A patch made mostly of loops, with arginines and lysines lying beside prolines and aromatic rings, poses a double chemical problem: a binder must accommodate positive charge while covering nonpolar surface. Here the patch belongs to a DUF4326 domain-containing protein from Actinomycetes, and the binder is a helical minibinder of 73 residues. Every structure and binding effect described here is computed, not measured.

Target sequence: MPERIQRKRTAGWRKPEGAIYVGRPTKWGSPFVVGALADRRYMGLVEQIVIEDRAHSVRLYRDWLANPATCFMTGFYAIHPRLLDLSELAGHDLACWCPLDQPCHADVLLEIANA

Starting binder sequence: NAMKELTLSALYRALKAYQKASEDFIEELYDARPDDASPEDLKEYDAEVEELGDEFTMIRNIMVDIIVQIEDQ

Predicted structure:
Amino acid sequence: MPERIQRKRTAGWRKPEGAIYVGRPTKWGSPFVVGALADRRYMGLVEQIVIEDRAHSVRLYRDWLANPATCFMTGFYAIHPRLLDLSELAGHDLACWCPLDQPCHADVLLEIANA
Amino acid sequence: NAMKELTLSALYRALKAYQKASEDFIEELYDARPDDASPEDLKEYDAEVEELGDEFTMIRNIMVDIIVQIEDQ
């Protein structure tokens, strides 16, 4: 079963063959940075919110993939989700920097790509 | 209008090609990461790769802005 892999900064670490790196600056990278401001569109209004933690960032990423008009990052203009083909990720382990015991946008990608 | 659609098609193709090339280059840099460098040298290497990635993202964002502006015409 495809799994999330933590990319390490230790000497000699290499991404396993067949794994796909999904962090920045790839098209898979999440624009929702913890501690930054995001704009949330809600019933025709835009509300500025602070991204409080990793779980919050992941929820915004999921909502954005489902409907990019609902939220976006100030100062970061991510690729519109229609340019993403998540079938490219199906069956691949996904690598990012996030610790495995913490929420990560790669968890969303794993779920959607292998559904 | 036919010219608008041809322009958008060309720009989408350019955007996809740019994204692919930038991602491949970043992966090449990670593959070239020194195996035997000091932790401080590796930290600096990673920071330089990430800075380049940020620059690639900024250029991509400009391309997306142009496409959106044309689509809204």

Each design makes substitutions in the template, the best binder so far, which is initially the starting sequence.

## Design 1: p.Tyr12Ala

Binder Tyr12, in helix 1, hydrogen-bonds to target Arg82 and rests against Leu83. Is predicted binding weaker or stronger with p.Tyr12Ala?

Much weaker. The binder cannot be placed reliably on the target. Alanine removes both the ring and the hydroxyl, and either loss could be responsible.

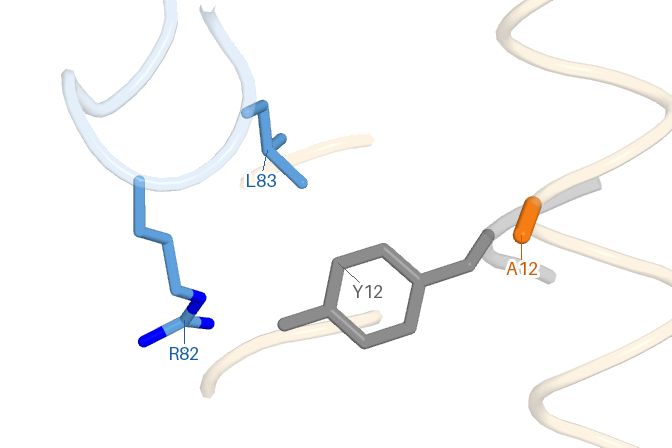
Close-up of p.Tyr12Ala, with the old side chain in gray, the new one in orange, and target Arg82 and Leu83 in blue. The close-ups each come from a single predicted structure, whose polar contacts are dashed; the description keeps to bonds found in a majority of the models.

## Design 2: p.Tyr30His

Further along helix 1, binder Tyr30 lies against target Arg7 and Trp97. Would p.Tyr30His be expected to make binding worse or better?

Worse, and no dependable pose emerges. Histidine's smaller, more polar ring probably covers the arginine and tryptophan less well.

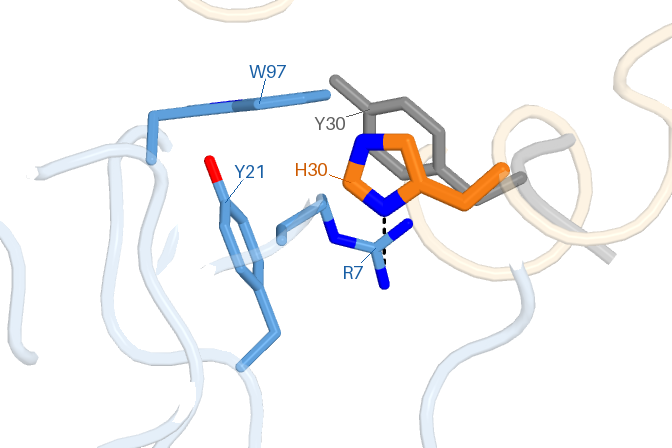
The p.Tyr30His substitution with target Arg7, Tyr21 and Trp97.

## Design 3: p.Gln19Trp

Binder Gln19, in helix 1, hydrogen-bonds to the backbone of target Pro25 and touches Lys27 and Ile79. If p.Gln19Trp were adopted, would it be worth keeping?

No, predicted binding declines sharply. The binder's placement becomes uncertain, perhaps because a rigid indole does not fit where the slender glutamine does.

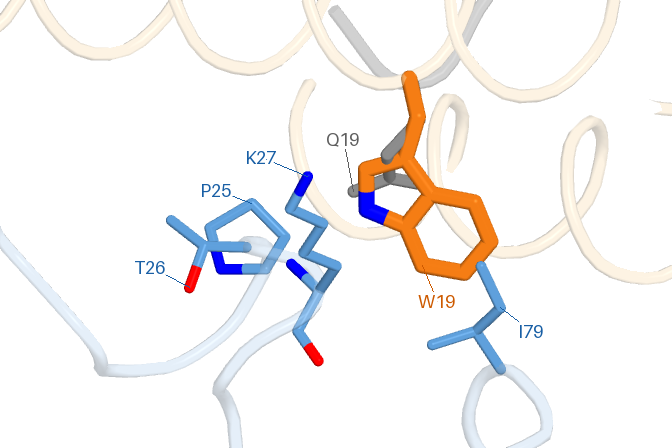
The p.Gln19Trp substitution with target Pro25, Thr26, Lys27 and Ile79.

## Design 4: p.Arg60Lys

In helix 2, binder Arg60 leans on target Ile79. Could p.Arg60Lys give a tighter hold?

No, the predicted hold is looser, with no reliable pose. Lysine keeps the positive charge, so arginine's reach or its flat guanidinium group may be what matters.

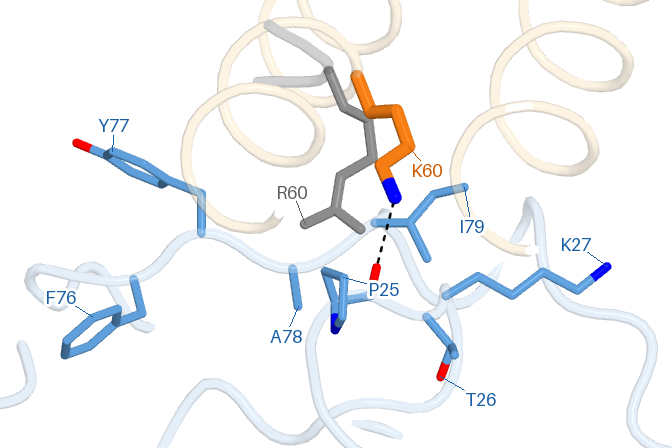
The p.Arg60Lys substitution among target residues including Lys27, Tyr77 and Ile79.

## Design 5: p.Gln19Tyr/p.Leu42Met

Binder Gln19 meets target Pro25, Lys27 and Ile79, while binder Leu42, in helix 2, touches target Ala11. Is binding modelled as weaker or stronger with p.Gln19Tyr/p.Leu42Met?

Much weaker, and the complex has no trustworthy arrangement. As in design 3, an aromatic ring may crowd position 19, although the methionine could share the blame.

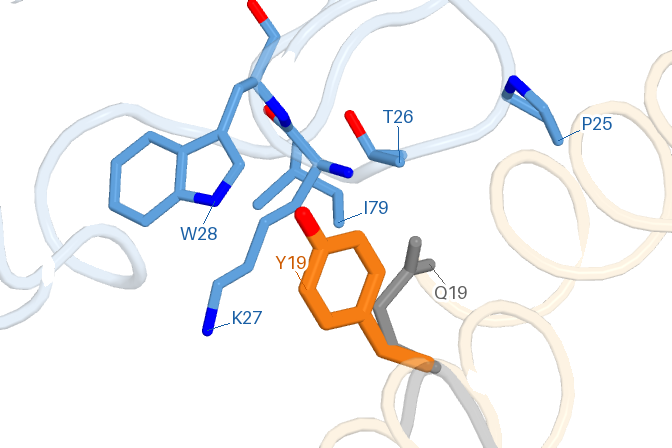
The p.Gln19Tyr substitution laid onto the template's pose, with target Pro25, Lys27, Trp28 and Ile79.

## Design 6: p.Tyr30Trp

Binder Tyr30 sets its ring against target Arg7 and Trp97. Hypothetically, would p.Tyr30Trp make binding worse or better?

Better, by prediction, and this design becomes the template. Trp30 meets the same target residues. Its broader ring probably offers more surface to both the aromatic neighbour and the arginine, a reading that also fits the decline with histidine.

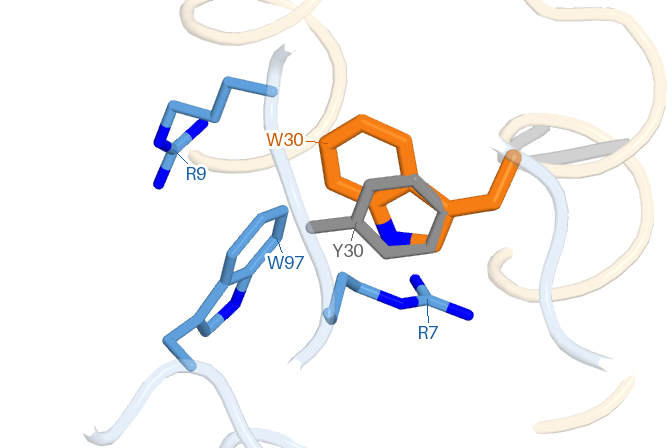
The p.Tyr30Trp substitution with target Arg7, Arg9 and Trp97.

## Design 7: p.Gln19Glu/p.Asn61Phe

In this template, binder Gln19 hydrogen-bonds to the target's Pro25 backbone and touches Lys27. Binder Asn61, in helix 2, only grazes target Phe76 and Tyr77. Would p.Gln19Glu/p.Asn61Phe be worth keeping?

Yes, predicted binding improves, and both substitutions enter the template. Phe61 nestles against target Pro31, Trp64 and Ile79, while Glu19 merely brushes target Lys27. The pose shifts: binder Trp30 trades target Arg7 for Arg9, binder Met58 reaches target Thr74, and binder Arg60 meets target Lys27. Hydrogen bonds from binder Glu23 and Asp31 are lost. Burying phenylalanine in a nonpolar patch plausibly outweighs those losses, but this design does not separate the two substitutions.

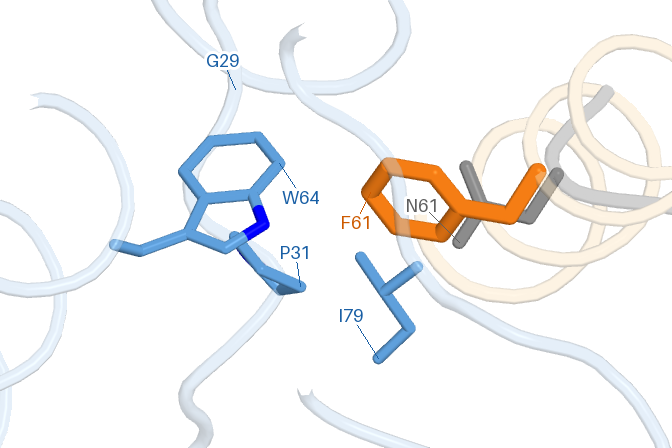
The p.Asn61Phe substitution, with the old binder laid onto the new pose, beside target Gly29, Pro31, Trp64 and Ile79.

## Design 8: p.Gly53Ala

Binder Gly53, in helix 2, scarcely reaches target Arg24 and Pro25. Could p.Gly53Ala tighten the hold?

Yes, the computed hold is tighter, and Ala53 joins the template. Its methyl group sits against both target residues. It probably fills a small gap, and alanine also tends to stabilize a helix more than glycine does.

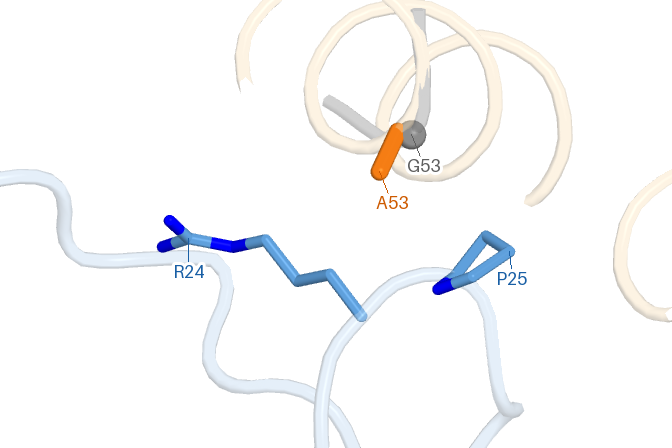
The p.Gly53Ala substitution with target Arg24 and Pro25.

## Design 9: p.Glu27Tyr/p.Val68Glu

Binder Glu27, in helix 1, now forms a salt bridge with target Arg7. Binder Val68, in helix 2, touches target His80 and Arg82. Does p.Glu27Tyr/p.Val68Glu make predicted binding weaker or stronger?

Much weaker. Glu68 gains hydrogen bonds to target His80 and a salt bridge with Arg82, but Tyr27 hardly reaches target Arg7, and binder Ala53, Val64 and Ile67 lose packing contacts. The new polar interactions apparently cannot repay the lost salt bridge and poorer fit, though neither substitution is tested alone.

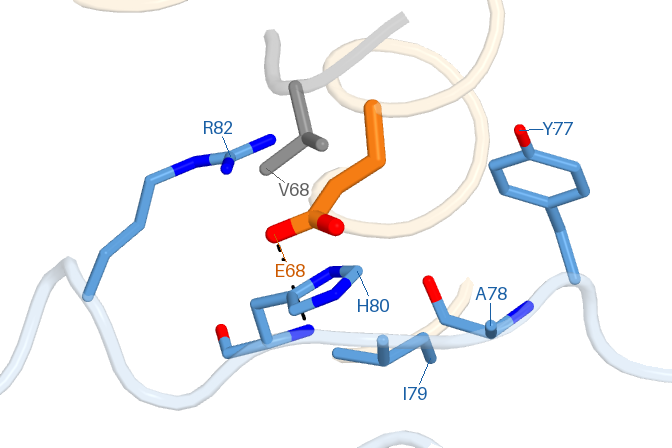
The p.Val68Glu substitution with target residues including Ile79, His80 and Arg82.

## Design 10: p.Tyr12Phe/p.Ile67Arg

Binder Tyr12 has no consistent target partner in this template, while Ile67, in helix 2, rests on target Leu83. Would p.Tyr12Phe/p.Ile67Arg be expected to make binding worse or better?

Far worse, with no reliable pose. A charged arginine may be a poor neighbour for the target's leucine, but the missing tyrosine hydroxyl could also matter.

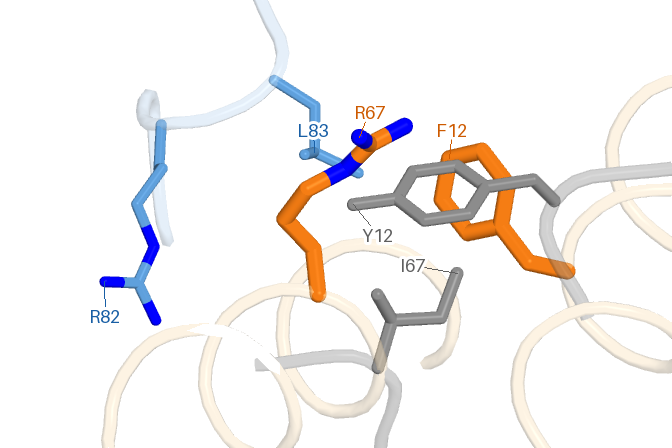
The p.Tyr12Phe/p.Ile67Arg design laid onto the template's pose, with target Arg82 and Leu83.

## Design 11: p.Glu48Asp

Binder Glu48, in helix 2, makes no lasting contact with the target. If p.Glu48Asp were adopted, would it be worth keeping?

Not especially; predicted binding barely changes, and the template keeps Glu48. Asp48 also lacks a steady partner, so shortening the side chain while preserving its charge probably leaves the interface alone.

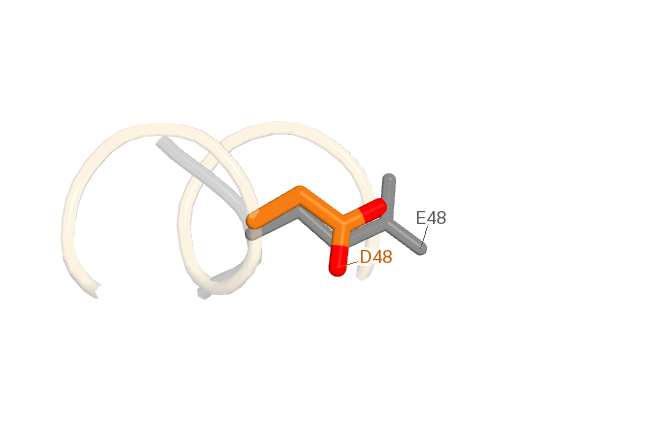
The p.Glu48Asp substitution, with no target residue near enough to be drawn.

## Design 12: p.Trp30Gln

Binder Trp30 lies against target Arg9 and Trp97. Could p.Trp30Gln give a tighter hold?

No, the modelled hold is looser. Gln30 still touches target Trp97 and hydrogen-bonds to Arg7. Binder Asp46 gains contact with target Arg9, but binder Glu50 loses its salt bridge to that residue, and binder Glu23 and Val64 lose some packing. A hydrogen bond seems a poor exchange for a broad ring here.

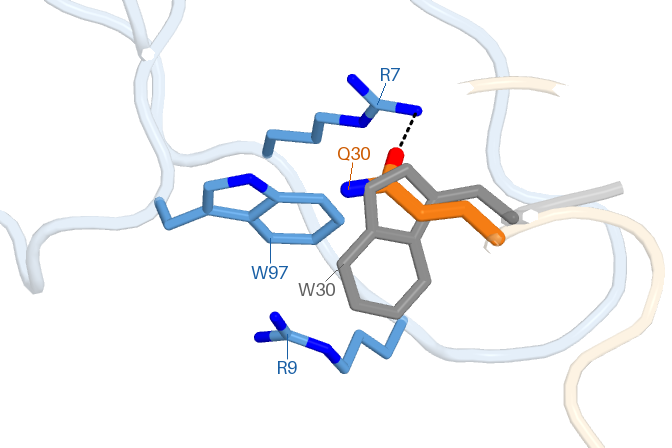
The p.Trp30Gln substitution with target Arg7, Arg9 and Trp97.

## Design 13: p.Trp30Gln/p.Phe61Asn

Binder Trp30 covers target Arg9 and Trp97, and binder Phe61 covers target Pro31, Trp64 and Ile79. Is computed binding weaker or stronger with p.Trp30Gln/p.Phe61Asn?

Much weaker. Gln30 touches target Arg7 and Trp97, Asn61 meets target Tyr77 instead of the nonpolar patch, and binder Glu27 and Glu50 lose their salt bridges. The decline exceeds that of p.Trp30Gln alone, which suggests that Phe61 contributes in its own right.

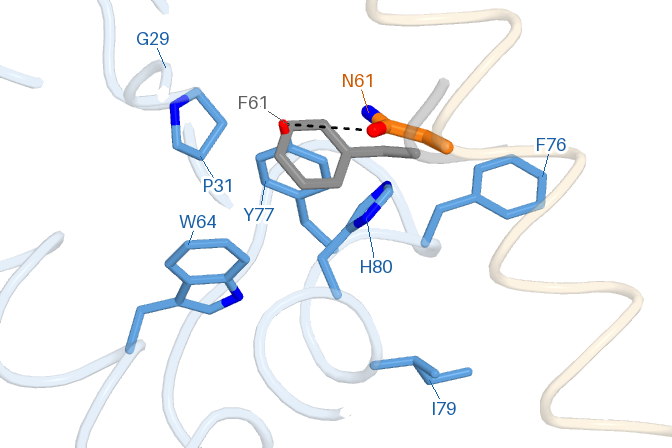
The p.Phe61Asn substitution with target residues including Pro31, Trp64, Tyr77 and Ile79.

## Design 14: p.Thr57Ser/p.Met58Glu

In the binder's helix 2, Thr57 touches target Arg24 and Met58 touches target Thr74. Hypothetically, would p.Thr57Ser/p.Met58Glu make binding worse or better?

Better, in the prediction, and both substitutions pass into the template. Ser57 stays against target Arg24, while Glu58 lies along target Tyr77 and hydrogen-bonds to it. Binder Phe56 gains contact with target Pro25, and binder Phe61 with target Tyr77. The gain may come from the hydrogen bond, from a closer fit allowed by the smaller serine, or from both.

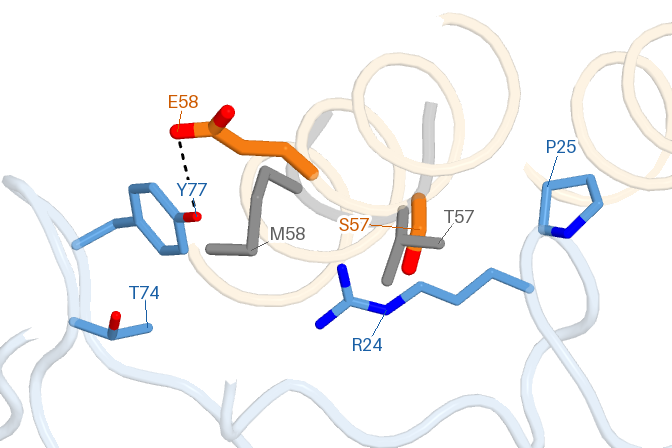
The p.Thr57Ser/p.Met58Glu substitutions with target Arg24, Pro25, Thr74 and Tyr77.

## Design 15: p.Arg60Leu/p.Phe61Lys

Binder Arg60 lies alongside target Lys27, and binder Phe61 sits among target Pro31, Trp64, Tyr77 and Ile79. Would p.Arg60Leu/p.Phe61Lys be worth adopting?

No, predicted binding falls steeply, and no dependable pose remains. Putting lysine's charge into a nonpolar patch is probably costly, and design 4 suggests that losing Arg60 hurts too.

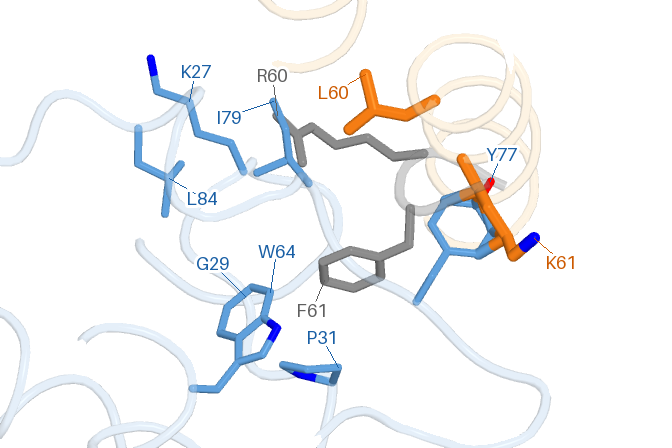
The p.Arg60Leu/p.Phe61Lys substitutions with target residues including Lys27, Pro31, Trp64 and Ile79.

## Design 16: p.Arg60Glu/p.Val68Leu

Binder Arg60 contacts target Lys27, while binder Val68 contacts target His80 and Arg82. Could p.Arg60Glu/p.Val68Leu tighten the hold?

No, the predicted hold is far looser, and the binder's placement is uncertain. Glutamate might seem a natural partner for the target's lysine, so simple charge matching does not explain this. Arginine's shape may be needed, or the larger leucine may crowd its neighbours.

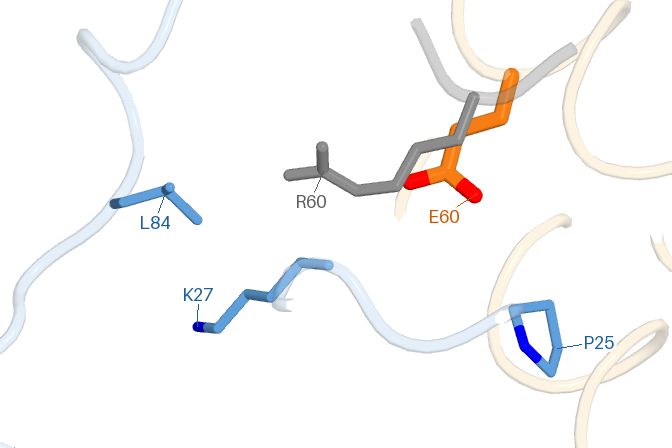
The p.Arg60Glu substitution laid onto the template's pose, with target Pro25, Lys27 and Leu84.

## Design 17: p.Tyr12Phe/p.Phe56Arg

In the current template, binder Tyr12 touches target Leu83, and binder Phe56, in helix 2, rests on target Pro25. Is predicted binding weaker or stronger with p.Tyr12Phe/p.Phe56Arg?

Much weaker, with no trustworthy pose. Arginine replaces a ring suited to proline and adds positive charge near a basic loop, which may be the cause. However, design 10 also contains p.Tyr12Phe, so the lost hydroxyl remains a possible culprit in both.

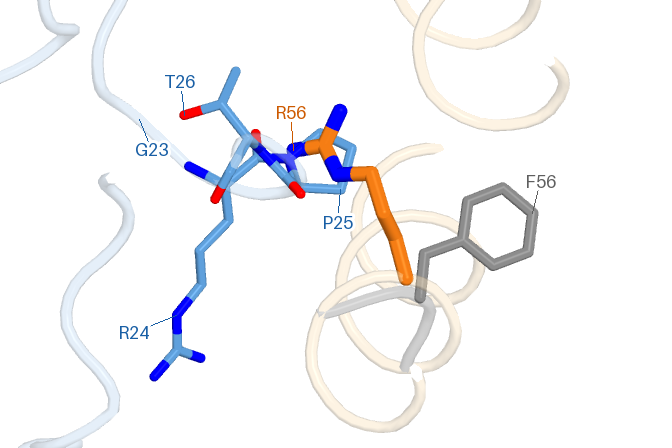
The p.Phe56Arg substitution laid onto the template's pose, with target Gly23, Arg24, Pro25 and Thr26.

## What the predictions favor

The best overall is design 14, which carries p.Gln19Glu/p.Tyr30Trp/p.Gly53Ala/p.Thr57Ser/p.Met58Glu/p.Asn61Phe. It is predicted to bind far better than the starting binder, and its interface is modelled with confidence.

Final binder sequence: NAMKELTLSALYRALKAYEKASEDFIEELWDARPDDASPEDLKEYDAEVEELADEFSEIRFIMVDIIVQIEDQ

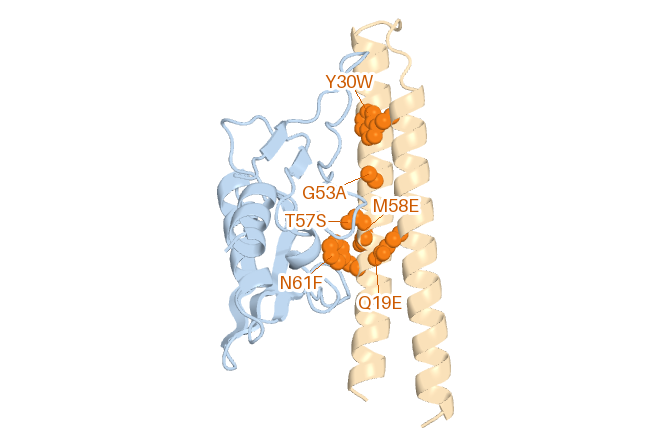
The whole final complex, with the target in pale blue, the binder in pale orange, and side chains that differ from the start as orange spheres.

The predictions favor aromatic anchors on the binder: tryptophan at position 30 against target Arg9 and Trp97, and phenylalanine at 61 against target Pro31, Trp64, Tyr77 and Ile79. Around target Arg24 and Pro25, they favor a close fit from binder Ala53, accompanied by Phe56 and Ser57. Binder Glu58 adds a hydrogen bond to target Tyr77, although it, Ser57 and Glu19 are supported only as members of pairs.

Acidic binder residues meet the target's arginines in the final model: Glu27 pairs with Arg7, Asp46 and Glu50 with Arg9, Asp54 with Arg24, and Glu71 and Asp72 with Arg82. Most of these pairings are not tested by substitution. Binder Tyr12 and Arg60 are best retained, since every design that replaces either is predicted to bind less well.

The predictions disfavor a bulky ring at binder position 19 and smaller, polar side chains at 30 or 61. Less certainly, because the evidence comes from paired substitutions, they also disfavor positive charge at the nonpolar contacts made by positions 56, 61 and 67, and giving up an existing salt bridge and close packing for new polar contacts.